User: The target is an SRPBCC domain-containing protein from the Bacteroidota/Chlorobiota group.

Target sequence: MKETIKHQTVETKEREIIFTRVFNAPRKLVFETYSTCEHLINWWGPRSWPLSYCQIDFKPGGTWHYCMSGPNDGDESWGLAKFKKIDEPEKIIYQDYFSDKDGNINTEMPAFDTVITFDSVDSKTKITVISKVGSKEEVEKLVEMGMIEGFTETWDRLEEHLEDIQES

Starting minibinder, the first template: MARRDDRRRRLRRLRRLLRLLRTKVRWWSYRFEERFERLTRSGDDGDGSEEELEYLRRRMRRRERAMEELAEIELERLEERDQ

The predicted pose of the binder on its target:
């Protein structure tokens, strides 16, 4: 499957979900918005589930421990990413896990192997995110569960954040 | 007795998987619920509003079924790993 909406392309392959979008900002700045909690807290997550906790050690072997919190009691989604490679300003490779508030990884839940690339296109930046899971069936279920919609809204917030920080 | 204990353990594990997956479903697709509530609260008229409400109901049901199916897939994987 391949779809294009709002200059965003989403493609599913065997075990992969691939998102691509061009952002109106230079690559160095776009990369920086992934690298610090100061940035991430302003754009990561859908609008009704803002990032409520963020601790990041942005280096190979470091971690990003985070929570998005929703409007109802008990609405918390904890995650922990383990960075494998950071090739600034063009590539981030990490594994994303379900976790608890103490940073313990849930080994019974699926993990997401993720590659993010940043390509300079004129004065803009093309981001490509490749998420790999255990099977084609899992890709299909994640899409049906709303992964594309959630990812899209998160990137819409990134566009707004990039606009905001470039206007100062 | 052993069969009942195995079934009980499997069910508890499935419930844990479903609880965590439900958070992802709510996180990823909260805008469907917001749009649904907005449409019902505003009293939008016409066939367009009713068609959109039907679409949102179907989409939310499909996401719920997908979540349950994913939990079963993950449970089977864990059972294979435990062997």
């Amino acid at each position: 499957m391949k779809e294009t909406i709002k200059h965003q392309t989403v493609e599913t392959k065997e075990r992969e979900i691939i998102f691509t979008r061009v952002f109106n900002a230079p690559r160095k700045l776009v990369f920086e918005t992934y690298s610090t909690c100061e940035h991430l807290i302003n754009w990561w997550g859908p609008r009704s589930w803002p990032l409520s906790y963020c601790q990041i050690d942005f280096k190979p072997g470091g971690t990003w421990h985070y929570c998005m919190s929703g409007p109802n009691d008990g609405d918390e989604s904890w995650g922990l990413a383990k960075f494998k490679k950071i090739d600034e300003p063009e590539k981030i490779i990490y594994q994303d896990y379900f976790s608890d508030k103490d940073g313990n990884i849930n080994t019974e839940m699926p993990a997401f192997d993720t590659v993010i690339t940043f390509d300079s296109v004129d004065s803009k930046t093309k981001i490509t995110v490749i998420s790999k899971v255990g099977s084609k069936e899992e890709v299909e279920k994640l899409v049906e569960m709303g992964m594309i919609e959630g990812f899209t809204e998160t990137w819409d917030r990134l566009e707004e954040h990039l606009e905001d920080i470039q206007e100062s | 007795m052993a069969r009942r204990d195995d079934r009980r353990r499997r069910l508890r594990r499935l419930r844990r998987l479903l609880r965590l997956l439900r958070t992802k479903v709510r996180w990823w697709s909260y805008r469907f619920e917001e749009r649904f509530e907005r449409l019902t609260r505003s009293g939008d008229d016409g066939d367009g509003s009713e068609e959109e409400l039907e679409y949102l109901r179907r989409r939310m049901r499909r996401r719920e079924r997908a979540m349950e199916e994913l939990a079963e897939i993950e449970l089977e994987r864990l059972e294979e790993r435990d062997q």

Advisor: Every structure and effect here is a computed prediction, with no laboratory measurement behind it.

User: Does the binder lose or gain affinity with R13K+W27L+R59N+A66M?

Advisor: Binder Arg13 and Arg59 form salt bridges with target Glu108 and Glu149. Trp27 lies against target Pro46, Trp49 and Met68, and Ala66 against target Lys141 and Glu144. Predicted affinity drops sharply. No reliable pose emerges, so the cause is unclear.

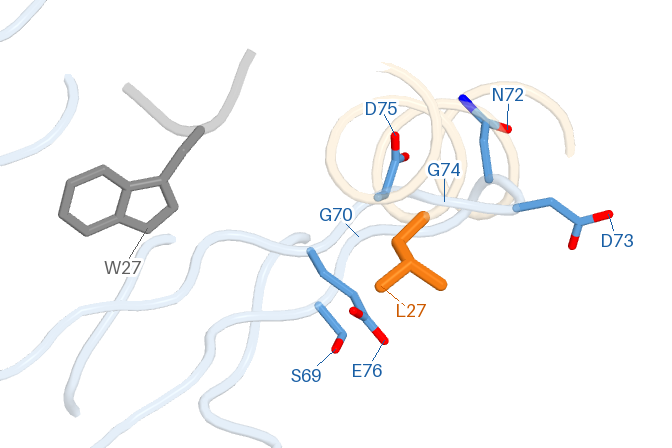
W27L overlaid on the template's pose near target Asp75 and Glu76, with the old side chain gray, the new orange and target residues blue. Here and below, any dashes link polar atoms that lie close in one sampled model; only those that persist from model to model count as bonds in the text.

User: What's R31Q+L70K likely to do to binding?

Advisor: Binder Arg31 grazes the target, while Leu70 nestles among target Glu138, Lys141, Leu142 and Met145. The pair likely diminishes binding greatly, leaving no dependable pose. Burying a charge beside hydrophobic residues may be costly.

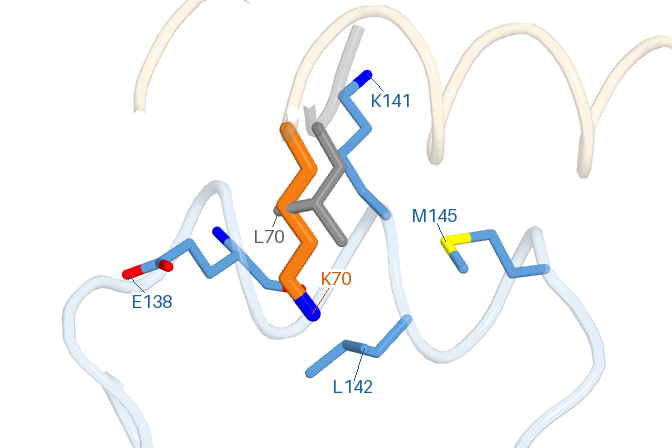
L70K overlaid on the template's pose near target Leu142 and Met145.

User: Is F32W+R62F+L70I+E74D bad news for binding?

Advisor: Besides Leu70, this replaces binder Phe32 on target Glu149, Arg62 near target Glu144, and Glu74 on target Pro110. Yes, predicted binding suffers badly. Without a credible pose, no single substitution can be blamed.

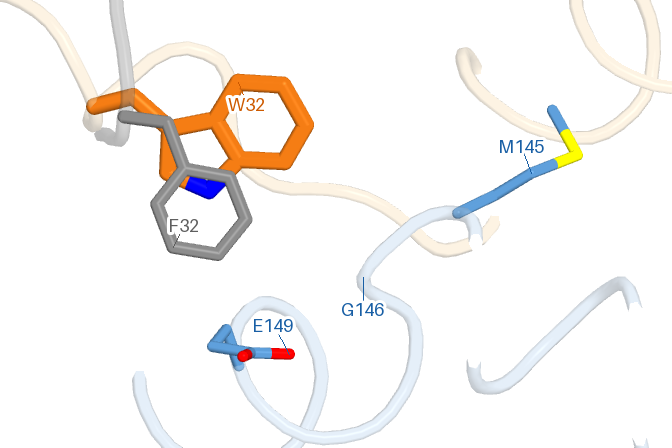
F32W with target Met145, Gly146 and Glu149.

User: Does M67F+E74D+L78Y+R81F lose or gain affinity?

Advisor: Binder Met67, Glu74, Leu78 and Arg81 touch target Met145, Pro110, Glu108 and Thr107, respectively. The design loses much of its predicted affinity and has no trustworthy pose. Three new rings might crowd the second helix's contact face.

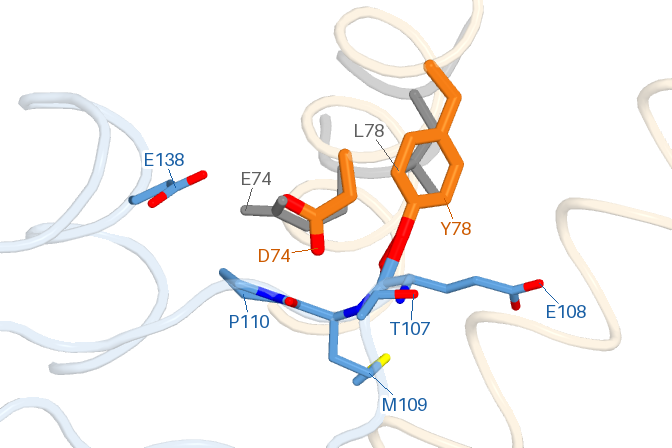
E74D+L78Y with target Glu108, Pro110 and Glu138.

User: What's R26A+L78N likely to do?

Advisor: Binder Arg26 touches target Trp49 and pairs with target Asp75; Leu78 rests on target Glu108. The change likely enhances binding, making this the template. Ala26 keeps the Trp49 contact, and Asn78 adds a hydrogen bond to Glu108's backbone, which may outweigh the lost salt bridge.

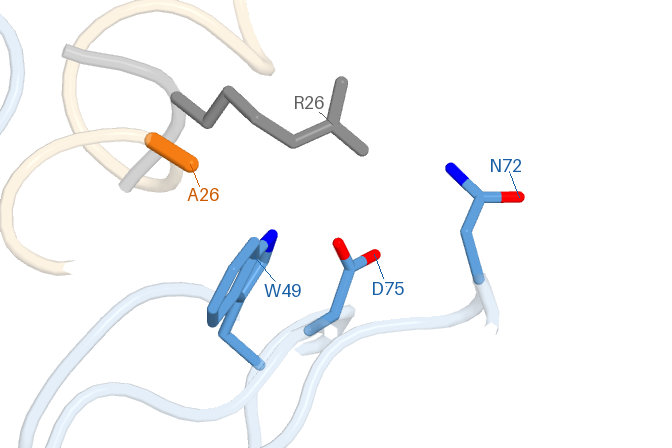
R26A with target Trp49, Asn72 and Asp75.

User: Real talk, is L17I+W27T bad news?

Advisor: Binder Leu17 contacts target Glu108 and Met109, while Trp27 covers target Pro46, Trp49, Met68 and Gly150. No, the prediction is neutral, so the template stays. Ile17 retains Met109, and Thr27 retains Trp49 and Met68, suggesting that position 27 needs no large ring.

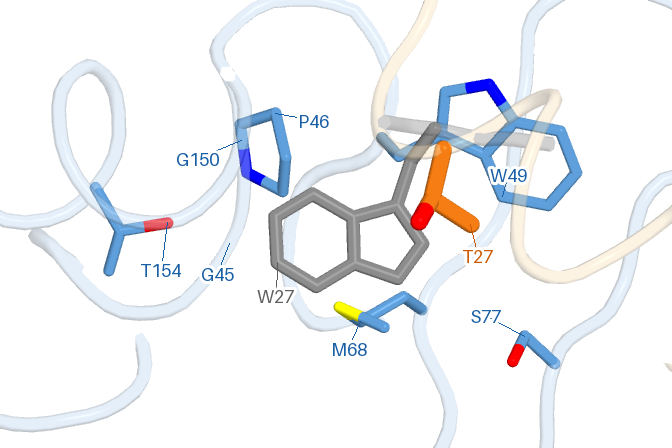
W27T with target Pro46, Trp49 and Met68.

User: Does affinity fall or rise with R31P+R59Q+R62P+N78S?

Advisor: Binder Arg31 touches target Glu153, Arg59 pairs with target Glu149, Arg62 skims target Glu144, and Asn78 bonds to target Glu108. Computed affinity falls steeply, with no reliable pose. Proline lacks a backbone hydrogen-bond donor, so one in each helix plausibly disrupts the fold.

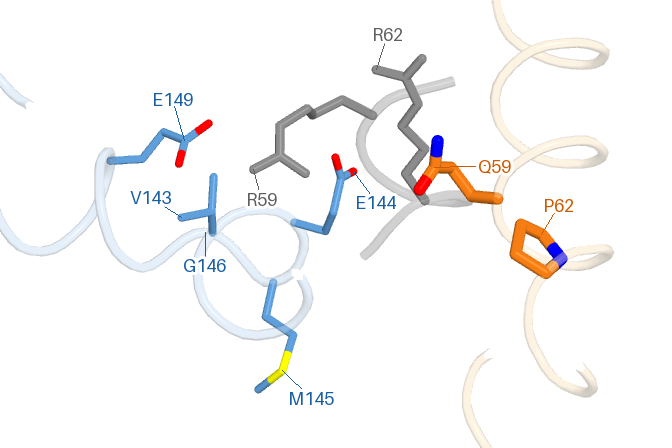
R59Q+R62P overlaid on the template's pose near target Glu144 and Glu149.

User: What should K24R+W27V+Y30A+E74M do to binding?

Advisor: Binder Lys24 meets target Ser77 and Phe98, Trp27 and Tyr30 share target Trp49, and Glu74 sits near target Glu138. Binding is expected to improve, and this becomes the template. Arg24 hydrogen-bonds to Ser77, Val27 fits target Pro46, Trp49 and Met68, and Ala30 makes little contact. Met74 reaches target Met109, Pro110 and Glu138. Replacing charge repulsion with packing there may help, though its share is not isolated.

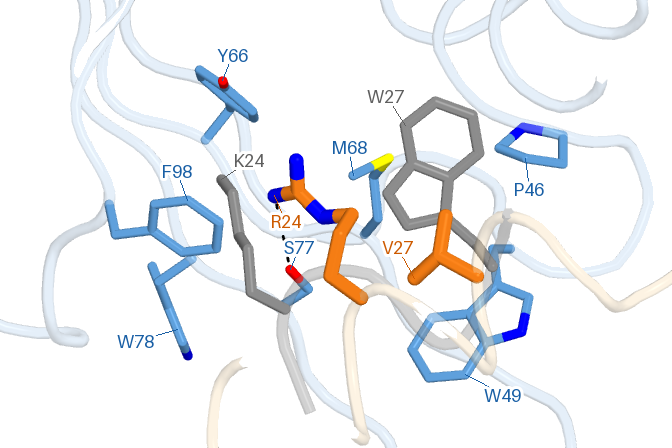
W27V+K24R with target Trp49, Met68, Ser77 and Phe98.

User: Is R13K+L20D+A26I+L70Y bad news?

Advisor: Binder Arg13 pairs with target Glu108, Leu20 touches target Met109, Ala26 brushes target Trp49, and Leu70 lies against target Leu142 and Met145. No, predicted binding holds level, and the template stays. Lys13 loses the salt bridge, but Asp20 bonds to target Asn106, Ile26 presses on Trp49, and Tyr70 adds target Pro110. Gains and losses may cancel.

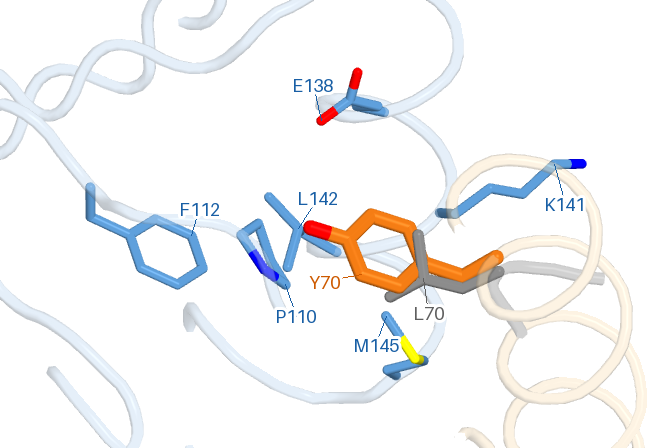
L70Y with target Pro110, Leu142 and Met145.

User: Does L70E+N78D lose or gain affinity?

Advisor: Binder Leu70 rests on the target helix bearing Glu138, and Asn78 bonds to target Glu108. The predicted loss is large, and the pose is uncertain. Both new carboxylates would lie near target glutamates, so repulsion is plausible.

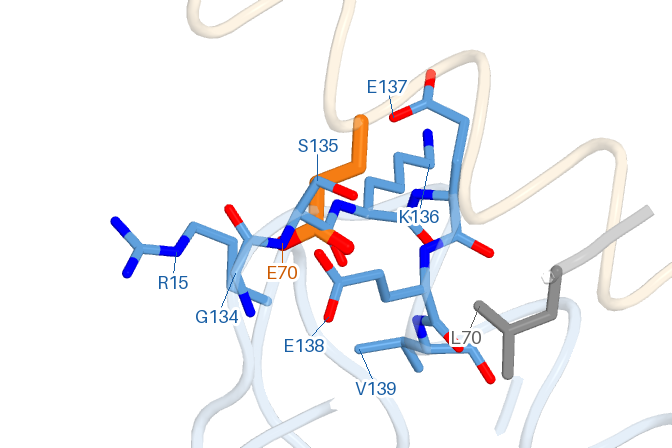
L70E overlaid on the template's pose near target Glu137 and Glu138.

User: What's the likely effect of L21V+I73K?

Advisor: Binder Leu21 spans target Met109 and Met145, and Ile73 touches target Glu137. Binding likely diminishes greatly. Val21 reaches only Met109, and Lys73 hardly engages the target. Valine may be too short to bridge both methionines, although the lysine could also contribute.

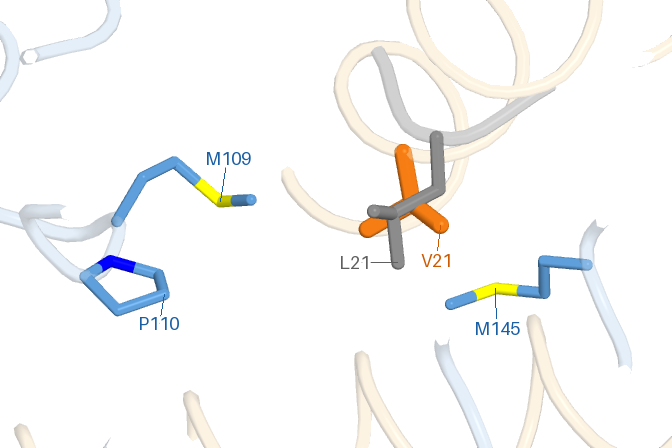
L21V with target Met109, Pro110 and Met145.

User: Does R13I+L70K spell trouble?

Advisor: Binder Arg13 pairs with target Glu108, and Leu70 covers target Leu142 and Met145. Yes, modelled binding suffers severely, with no convincing pose. Both designs containing Lys70 fare this way, suggesting that charge suits this position poorly.

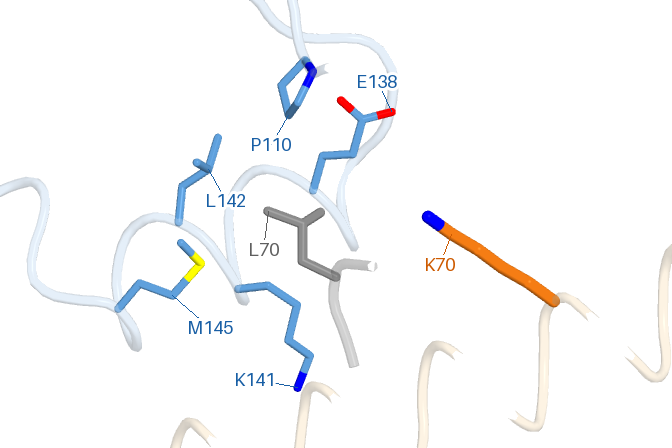
L70K overlaid on the template's pose near target Lys141, Leu142 and Met145.

User: Is affinity lost or gained with R63M+M67A?

Advisor: Binder Arg63 and Met67 both contact target Met145, and Arg63 also pairs with target Glu149. The design gains predicted affinity and becomes the template. Met63 and Ala67 still touch Met145, while binder Arg31 gains a salt bridge to target Asp156 and Phe32 meets target Glu149. Less bulk and charge around Met145 may let the binder seat better.

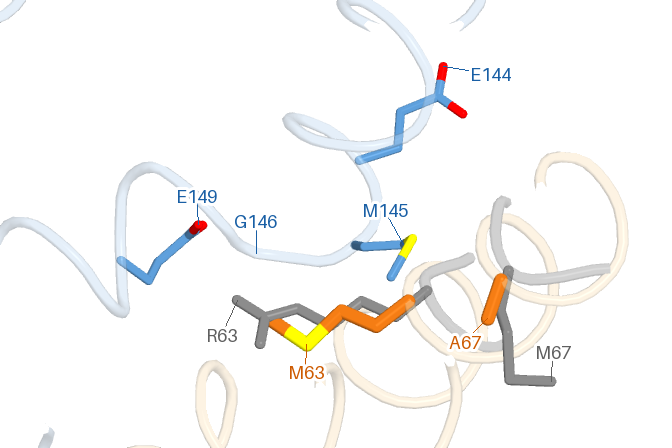
R63M+M67A with target Met145 and Glu149.

User: What's R4D+L11R+A26R+V27A likely to do?

Advisor: Binder Arg4 and Leu11 make no lasting contact, Ala26 touches target Trp49, and Val27 meets target Pro46, Trp49 and Met68. Likely nothing changes overall, so the template stays. Arg26 restores the salt bridge to target Asp75, perhaps compensating for Ala27 reaching only Trp49.

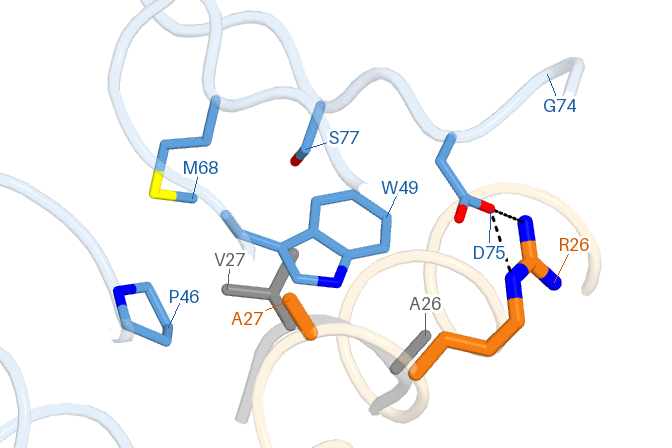
V27A+A26R with target Trp49, Met68 and Asp75.

User: Real talk, is W28Y+L70M bad for binding?

Advisor: Binder Trp28 contacts target Leu142, Met145, Gly146, Met147 and Gly150, sharing the first two with Leu70. No, the predicted effect is neutral, and the template stands. Tyr28 keeps the middle three contacts, while Met70 keeps leucine's partners and adds target Pro110. Both apparently preserve enough hydrophobic coverage.

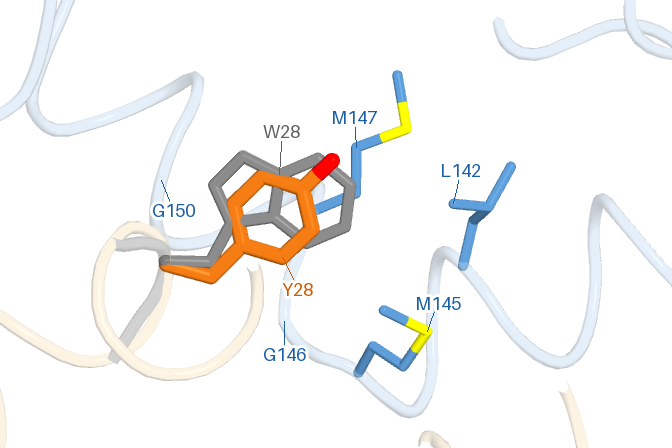
W28Y with target Met145, Gly146 and Met147.

User: Does R24Y+R59F+E69A+M74F lose or gain affinity?

Advisor: Binder Arg24 bonds to target Ser77, and Arg59 to target Glu149 and the backbone of target Val143 and Glu144. Glu69 pairs with target Lys141, and Met74 covers target Met109 and Pro110. The design loses predicted affinity. All four replacements still touch the target, but those hydrogen bonds and salt bridges vanish, which probably explains the decline.

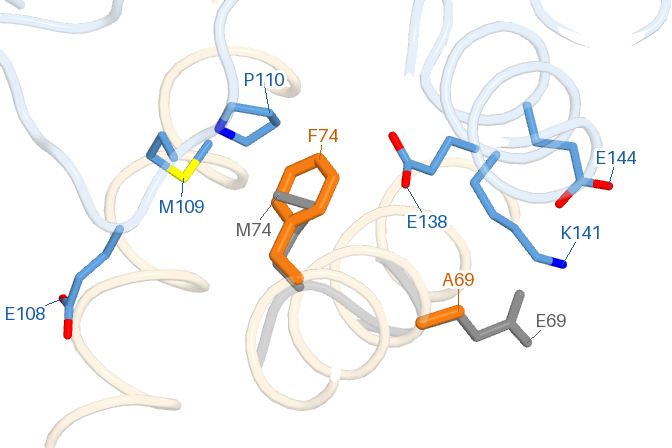
M74F+E69A with target Met109, Pro110 and Lys141.

User: Which design is best overall?

Advisor: The template carrying K24R+R26A+W27V+Y30A+R63M+M67A+E74M+L78N is predicted to bind far better than the start, with a confidently modelled interface.

Its sequence: MARRDDRRRRLRRLRRLLRLLRTRVAVWSARFEERFERLTRSGDDGDGSEEELEYLRRRMRRMERAAEELAEIMLERNEERDQ

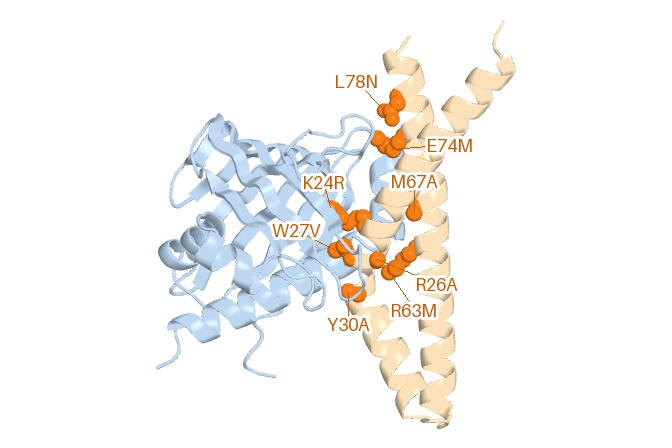
The final complex, with the target pale blue, the binder pale orange and substituted side chains as orange spheres.

User: What does this target want from a binder?

Advisor: The predictions favor hydrophobic coverage of target Met109 and Met145. On the binder, that means leucine's reach at 21, an aromatic at 28, methionine with alanine at 63 and 67, and methionine at 74. Leucine suits 70, with tyrosine or methionine tolerated. Against target Trp49, small side chains suffice at binder positions 26 and 27.

Around that core, they favor polar links: binder Arg24 to target Ser77, Arg31 and Arg59 to target Asp156 and Glu149, Glu69 to target Lys141, and Asn78 to the backbone of target Glu108.

They disfavor charge at binder position 70, shortening Leu21, prolines within the helices, and trading several polar links for packing alone. Even the conservative L70I and E74D appear only in much weaker predicted binders. Because every design combines substitutions, each preference remains an inference.